# A nanobody against a DUF3850 protein: side chains at the interface

A phenylalanine on a β-strand, with leucine and glutamate nearby, marks the binding site on this target, a DUF3850 domain-containing protein from Azospirillum. All structures and outcomes here are model predictions, not experimental findings.

Target: MADTRLHELKADPTPFSDIVSGRKRAEVRRDDRGFQVGDKLFLCEFDRQTQTYSGRQCCAQITHIQRDYGLPEGLVVLSVDVLSTLNVVPEAAGQTGGGGE

Starting nanobody: QVQLQESGGGLVQAGGSLRLSCAASGRTFGISIMAWFRQTPGKEREFVAAILWGDGTTLYADSVKGRLTISRGNAKNTVSLQMNVLKPDDTAVYYCAALQVTRSRLKTYWGQGTQVTVSS

Backbone model:
């Protein structure tokens, strides 16, 4: 039996919102992690322009992986079921590393 | 900085039970998930169970589902792993982990680990 893994992944705001709303149930990812069916995804909303995490997070499970089938080399389509969502106030690390330091 | 302290490991016969505990201290604001992993020599750490701090949702590796139960402990920022019907294959060092969300990064903290040994 293969070991279950938990994968922490950044998610852009729009695709993140689409997943939590239920409109989006697939994730296109480079398979640099060895994804397997049954693995858990911990999607963390990340704004690439500000380089910050919002605190919104989504836990999902991989139910299917489409490989090859005309996809560009290295890419897979992950079918996901959303298990839960979180909205956590981020720890204020910027205050400890702010300009006066 | 978050410090994690595991306890409750030990030697137990197959079919027996153990209860592991993990307490987080230090700058614990922003912790979103606490989890247990386990590791045998020569292998990568294997996910065991997690609990999401918001709604209390629990997650389990397929290999432990139905036998191991993660829950919040009695003390603040504490999680427990109740381990029932233990098998020799459950022998490992069990590590507590906490994921903290900061504005600029996700940070995972690890405990020192506690040995669980299940004899036949």
């Amino acid at each position: 039996m293969a070991d279950t893994r938990l994968h922490e992944l950044k998610a852009d705001p729009t695709p993140f919102s689409d997943i939590v709303s239920g409109r989006k149930r697939a994730e296109v990812r480079r398979d640099d992690r060895g994804f397997q069916v049954g693995d858990k995804l911990f999607l963390c909303e990340f704004d690439r322009q500000t380089q910050t995490y919002s605190g919104r997070q989504c836990c999902a499970q991989i139910t299917h992986i489409q490989r090859d089938y005309g996809l560009p080399e290295g890419l897979v389509v992950l079918s996901v079921d959303v298990l839960s969502t979180l909205n956590v106030v981020p720890e204020a690390a910027g205050q400890t590393g702010g300009g006066g330091e | 900085q978050v410090q994690l302290q595991e306890s409750g490991g030990g030697l137990v016969q197959a079919g027996g039970s153990l209860r592991l505990s993990c307490a987080a201290s230090g700058r614990t604001f922003g912790i979103s998930i606490m989890a247990w992993f386990r590791q045998t020599p020569g292998k990568e750490r294997e996910f065991v169970a997690a609990i999401l701090w918001g709604d209390g949702t629990t997650l389990y590796a397929d290999s432990v589902k139905g036998r191991l139960t993660i829950s919040r402990g009695n003390a603040k920022n504490t999680v427990s792993l109740q381990m029932n019907v233990l098998k020799p294959d459950d022998t490992a060092v069990y590590y507590c982990a906490a994921l903290q969300v900061t504005r600029s990064r996700l940070k995972t903290y690890w405990g020192q680990g506690t040995q669980v040994t299940v004899s036949s």

Numbering runs sequentially along each chain, not by an antibody scheme. Substitutions are always in the binder, and target residues are identified as such. Each variant is made from the running best, initially the starting nanobody, and compared with it.

## The CDR loops around the target's strands

In CDR2, D55 hydrogen-bonds to target S84. Would D55N help or hurt the interaction?

Result: Help, the model predicts. N55 keeps that bond, adds one to the backbone of target T85 and rests against target L86. A neutral amide, able to donate as well as accept hydrogen bonds, probably suits this strand better than a carboxylate. D55N enters the running best.

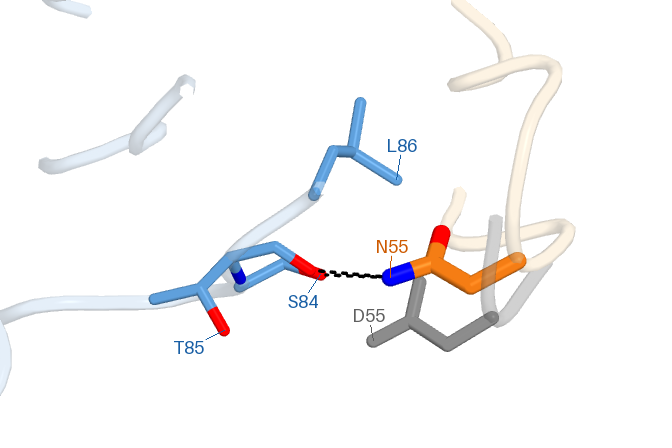
D55N beside target S84, T85 and L86, with the old side chain gray, the new one orange and target residues blue. The close-ups each come from a single predicted structure, whose polar contacts are dashed; some don't hold up in repeat predictions, and the text doesn't count them.

R105 in CDR3 only grazes target Y53. Is the effect of R105M on affinity enhancing, neutral or detrimental?

Result: Neutral, as computed. Methionine is equally peripheral, so the charge seems dispensable. The running best stays.

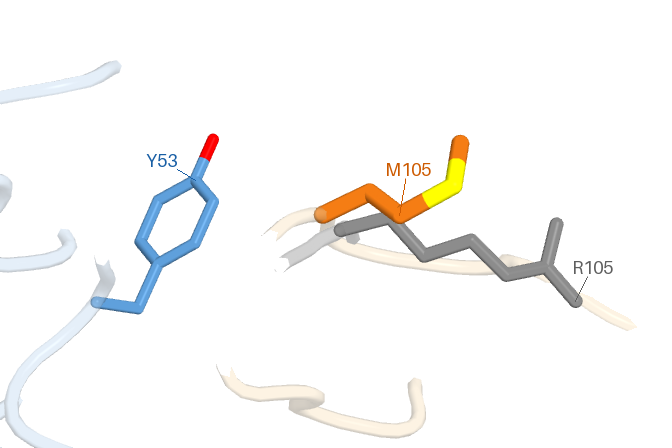
R105M beside target Y53.

F29 in CDR1 lies against target P90 and E91, and L59 in CDR2 against target C59 and L83. How does the F29N, L59Y variant bind compared with the running best?

Result: It is predicted to bind more weakly and is dropped. N29 hardly reaches the target. Y59 adds target K40, but binder T57 and F47 lose hydrogen bonds to target S84 and T4. The bulky tyrosine may displace its neighbors, though neither substitution is tested alone.

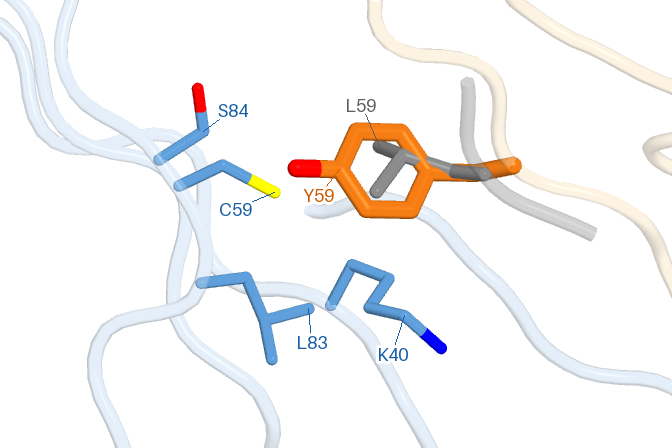
L59Y with target K40, C59, L83 and S84.

N55 engages target S84, T85 and L86, while R105 skims target Y53. Would N55F with R105F help or hurt?

Result: Hurt, by a large predicted margin, so both are discarded. F55 cannot make the amide's hydrogen bonds, and F105 stays marginal. Since position 105 tolerates methionine, N55F is the likelier cause, although it is not isolated.

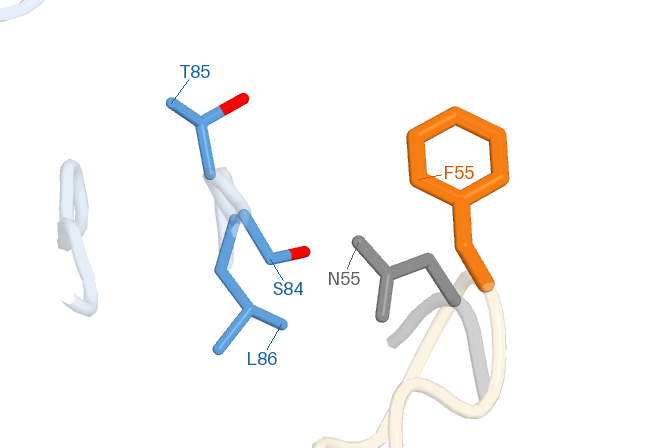
N55F with target S84, T85 and L86.

## CDR3 and CDR1 around target F42

L99 in CDR3 sits against target E8 and F42. Is L99H enhancing, neutral or detrimental?

Result: Detrimental in the model, and it is not kept. Histidine retains both contacts and even hydrogen-bonds to target E8, but binder L106 loses touch with that glutamate. The new bond may not repay the cost of burying a small polar ring.

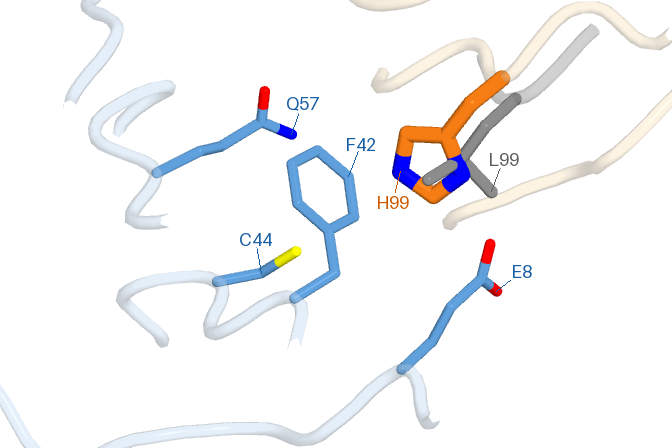
L99H among target E8, F42, C44 and Q57.

I33 in CDR1 contacts target F42, and S104 in CDR3 brushes target Q51, Y53 and A93. How does the I33L, S104Y variant compare?

Result: It is predicted to bind more tightly and becomes the running best. L33 touches target L6 as well as F42, and Y104 settles against target T52. Better packing is a plausible reason, but the pair shares the credit.

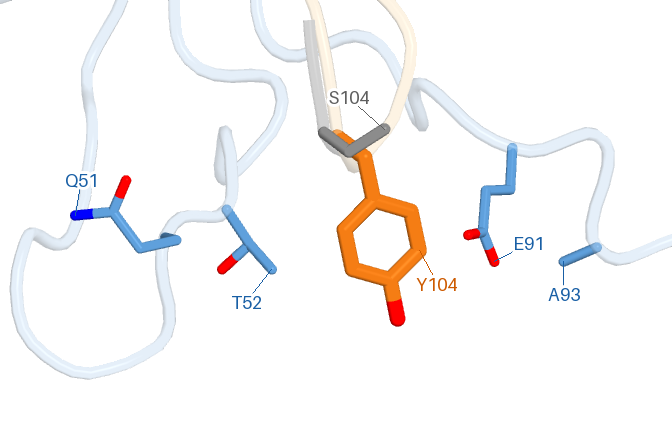
S104Y near target Q51, T52, E91 and A93.

L99 still meets target E8 and F42. Would L99Y help or hurt?

Result: Help, according to the prediction. Tyrosine keeps both partners and extends to target L6. Its ring, larger and more hydrophobic than histidine's, probably covers this patch more fully. L99Y is carried forward.

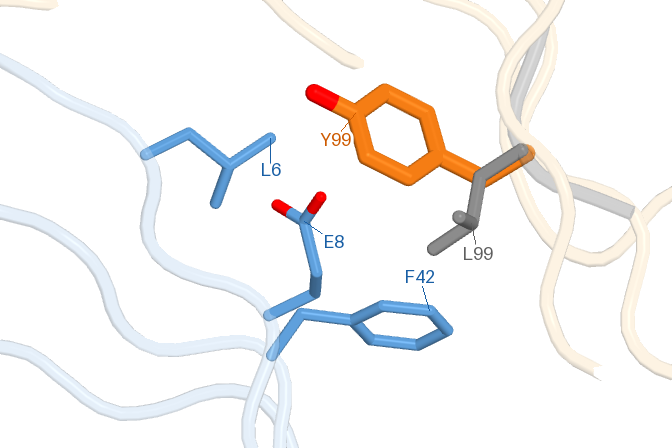
L99Y with target L6, E8 and F42.

## The flanks of CDR3 and CDR2

R103 in CDR3 leans on target T52 and forms a backbone-to-backbone hydrogen bond with target Y53. How would you classify R103L?

Result: Neutral for predicted affinity, so R103 stays. Leucine preserves both interactions and adds target P90. The backbone bond evidently needs no arginine.

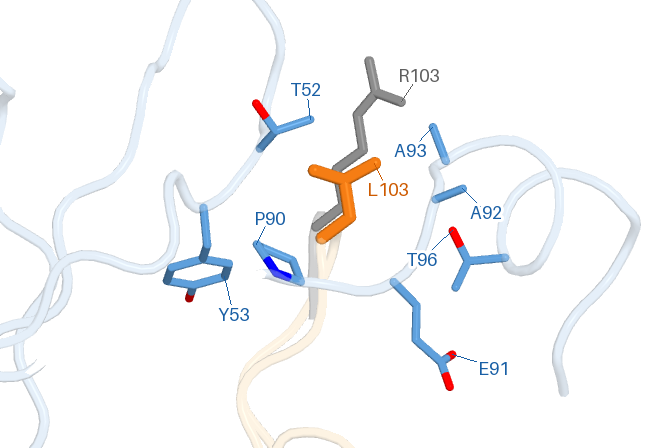
R103L near target T52, Y53, P90 and E91.

G54 in CDR2 has no lasting target contact. How does the G54A variant bind?

Result: Much like the running best, in the model. The methyl group only grazes target L86, apparently too little to matter. G54 stays.

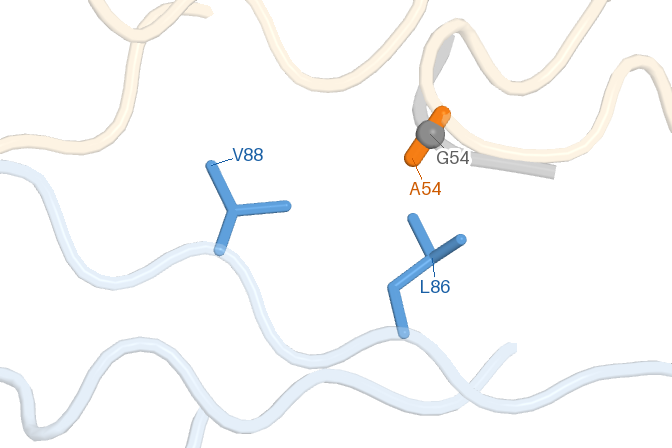
G54A near target L86 and V88.

R103 contacts target T52 and Y53, and Y104 lies against target T52 and T96. Would R103S with Y104H help or hurt?

Result: Neither, by prediction, and neither is kept. S103 makes backbone bonds with target Y53 and E91. H104 bonds to the backbone of target Q51 and touches target A93. These contacts may simply offset the lost packing.

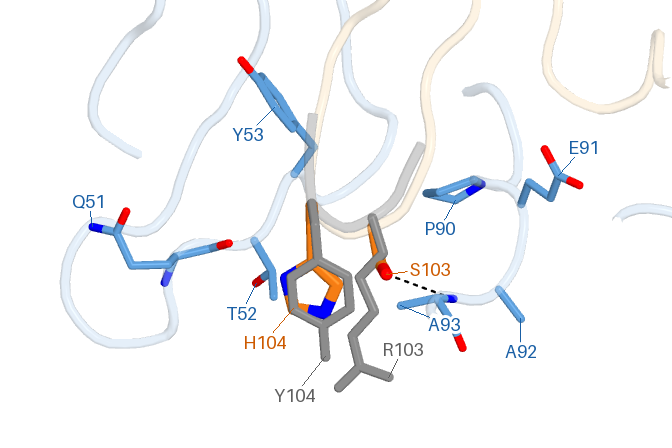
R103S and Y104H near target Q51, T52, Y53, E91 and A93.

## CDR2 over target C59 and L86

L52 rests on target C59 and L86. Is L52M enhancing, neutral or detrimental?

Result: Neutral, as modelled, so L52 stays. Methionine keeps both contacts and adds target S84, probably doing the same hydrophobic job.

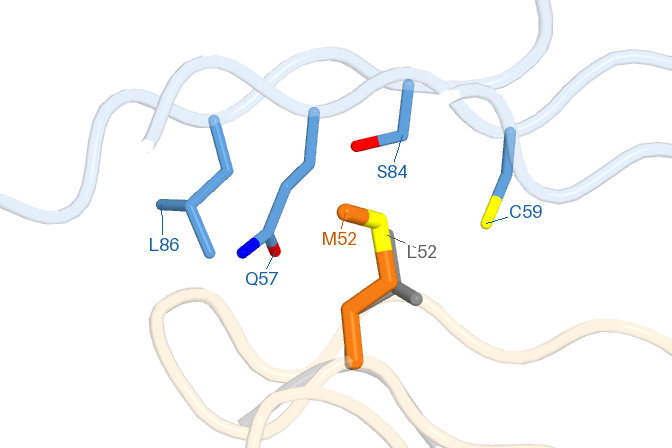
L52M with target C59, S84 and L86.

Starting again from L52 and those two contacts, how does the L52V variant compare?

Result: Its predicted binding is about the same, and it is not adopted. Valine holds target L86 but loses C59, and binder N55 loses its bond to target T85. The contacts do not explain why this costs so little.

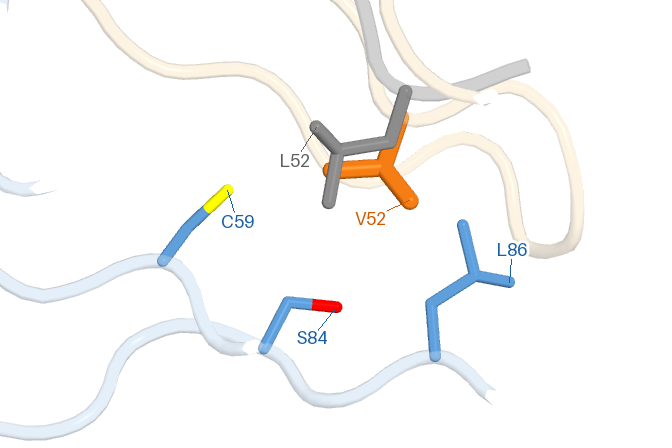
L52V with target C59, S84 and L86.

Next to L52, W53 makes no steady contact with the target. Would L52M with W53L help or hurt?

Result: Neither, the model suggests, so both are set aside. M52 covers target C59 and L86, while L53 stays clear of the target. The tryptophan appears to contribute little.

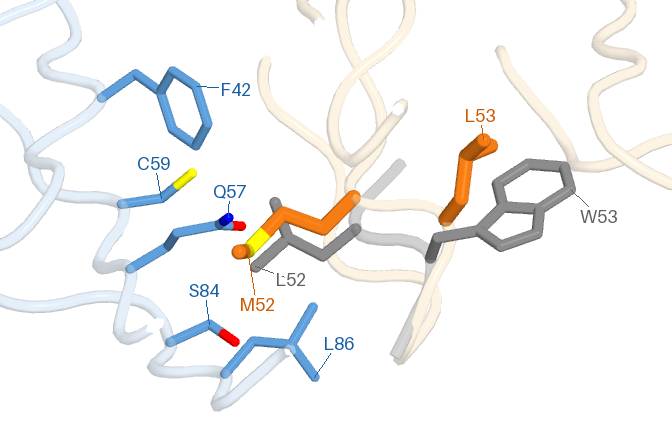
L52M and W53L near target Q57, C59, S84 and L86.

## The rim and neighboring hydrophobic contacts

Y104 contacts target T52 and T96. Is Y104A enhancing, neutral or detrimental?

Result: Neutral in the prediction, and Y104 stays. Alanine merely skims target Q51 and Y53. The ring therefore seems optional, which hints that I33L drove the earlier paired gain, although Y99 has arrived since.

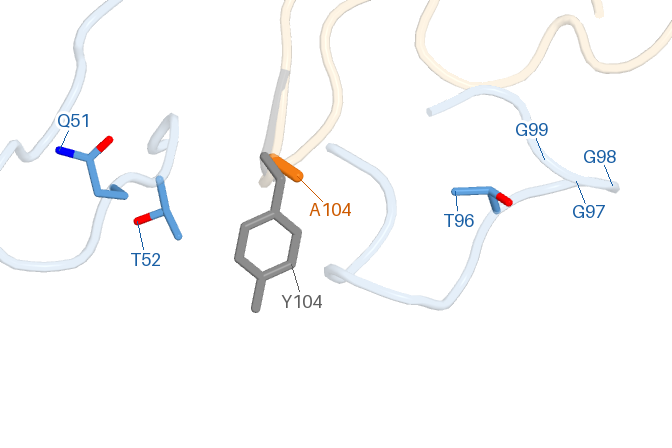
Y104A near target Q51, T52 and T96.

In CDR1, G30 brushes target V88 and L33 contacts target F42. How does the G30S, L33F variant bind?

Result: It is predicted to match the running best, which stands. S30 bonds to the backbone of target V89, and F33 touches target L6 and F42. There seems to be room for a ring, but no net reward from the pair.

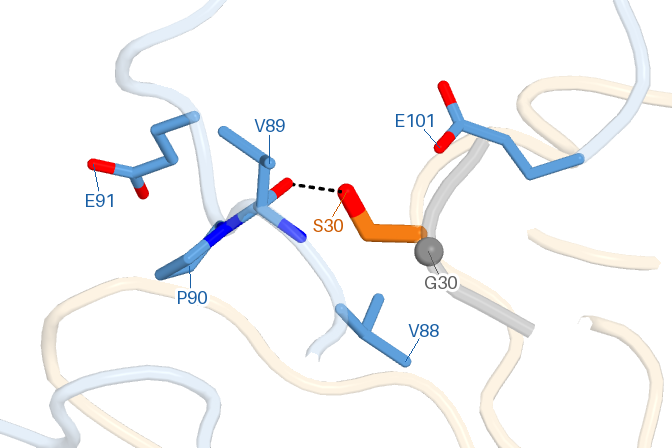
G30S near target V88, V89, P90 and E91.

L59 meets target C59 and L83, and Y104 meets target T52 and T96. Would L59V with Y104W help or hurt?

Result: Neither, as computed, and neither is retained. V59 keeps both partners and adds target K40, while W104 holds target T52. A compact aliphatic residue appears sufficient at 59.

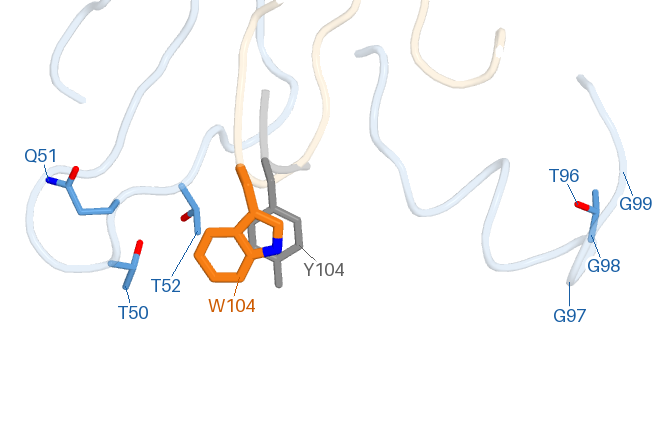
Y104W near target Q51, T52 and T96.

F29 lies along target V89, P90 and E91, and L33 against target F42. How would you classify F29N with L33M?

Result: Neutral for predicted affinity, leaving the running best unchanged. M33 preserves the contact with target F42, while N29 gives up nearly all its packing. This tolerance points toward L59Y as the cause of the earlier loss with F29N, though the background differs.

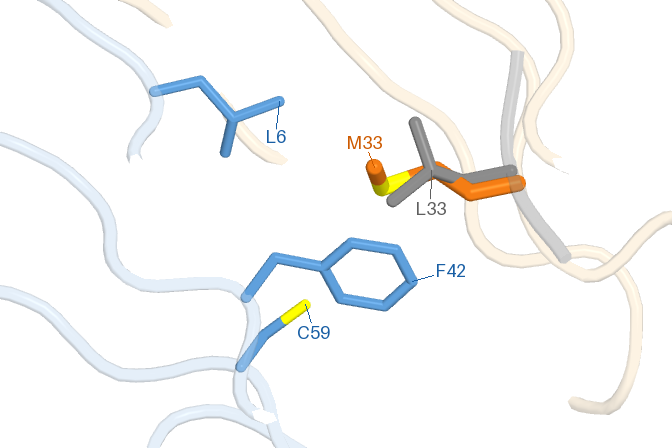
L33M with target L6, F42 and C59.

T102 in CDR3 touches target E91. How does the T102R variant compare?

Result: It is expected to bind about as well, and T102 stays. Arginine only grazes target Y53, P90 and E91 and forms no salt bridge, perhaps because this loop is mobile and exposed.

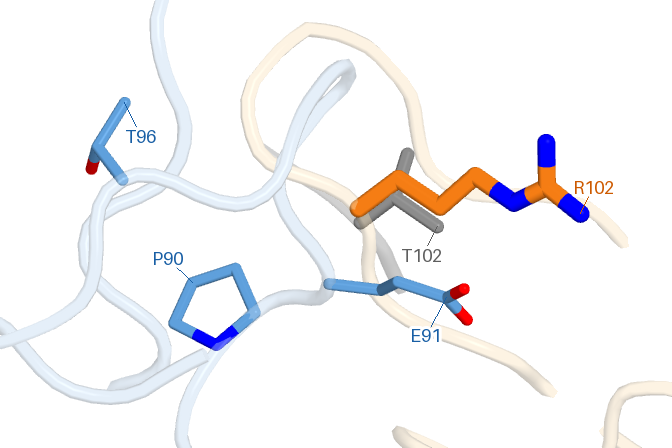
T102R near target P90, E91 and T96.

## What the target wants

The best design overall carries I33L, D55N, L99Y and S104Y, and is predicted to bind far better than the start.

Final nanobody: QVQLQESGGGLVQAGGSLRLSCAASGRTFGISLMAWFRQTPGKEREFVAAILWGNGTTLYADSVKGRLTISRGNAKNTVSLQMNVLKPDDTAVYYCAAYQVTRYRLKTYWGQGTQVTVSS

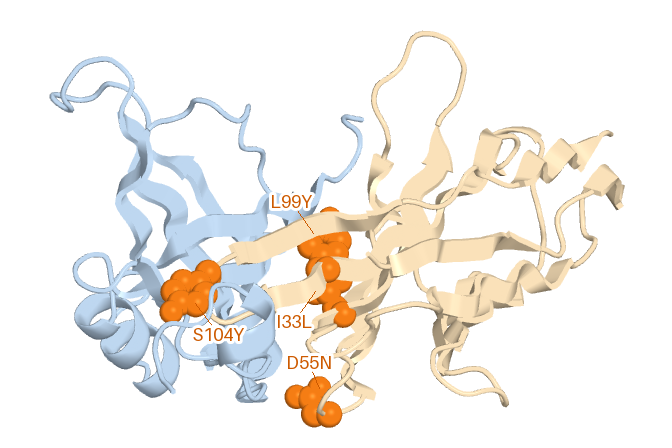
The final complex, with the target pale blue, the binder pale orange and side chains that differ from the start as orange spheres.

The predictions favor hydrophobic cover for the patch around target L6, E8 and F42: tyrosine at binder position 99, with leucine, phenylalanine or methionine at 33. At target S84 and T85 they favor asparagine at 55, alongside the hydrogen bond from binder T57. Aliphatic side chains at 52 and 59 suit target C59, L83 and L86.

The final model also has binder F47 against target residues 4 to 6, binder L106 against target F42, C44 and Y53, and salt bridges from binder R27 and K43 to target E91 and D3. Substitutions never test these. Binder positions 29, 30, 53, 54 and 102 to 105 tolerate change, and extra contacts there seem to earn little.

The predictions argue against histidine at 99 and, less certainly because they come in pairs, against aromatic rings at 55 and 59.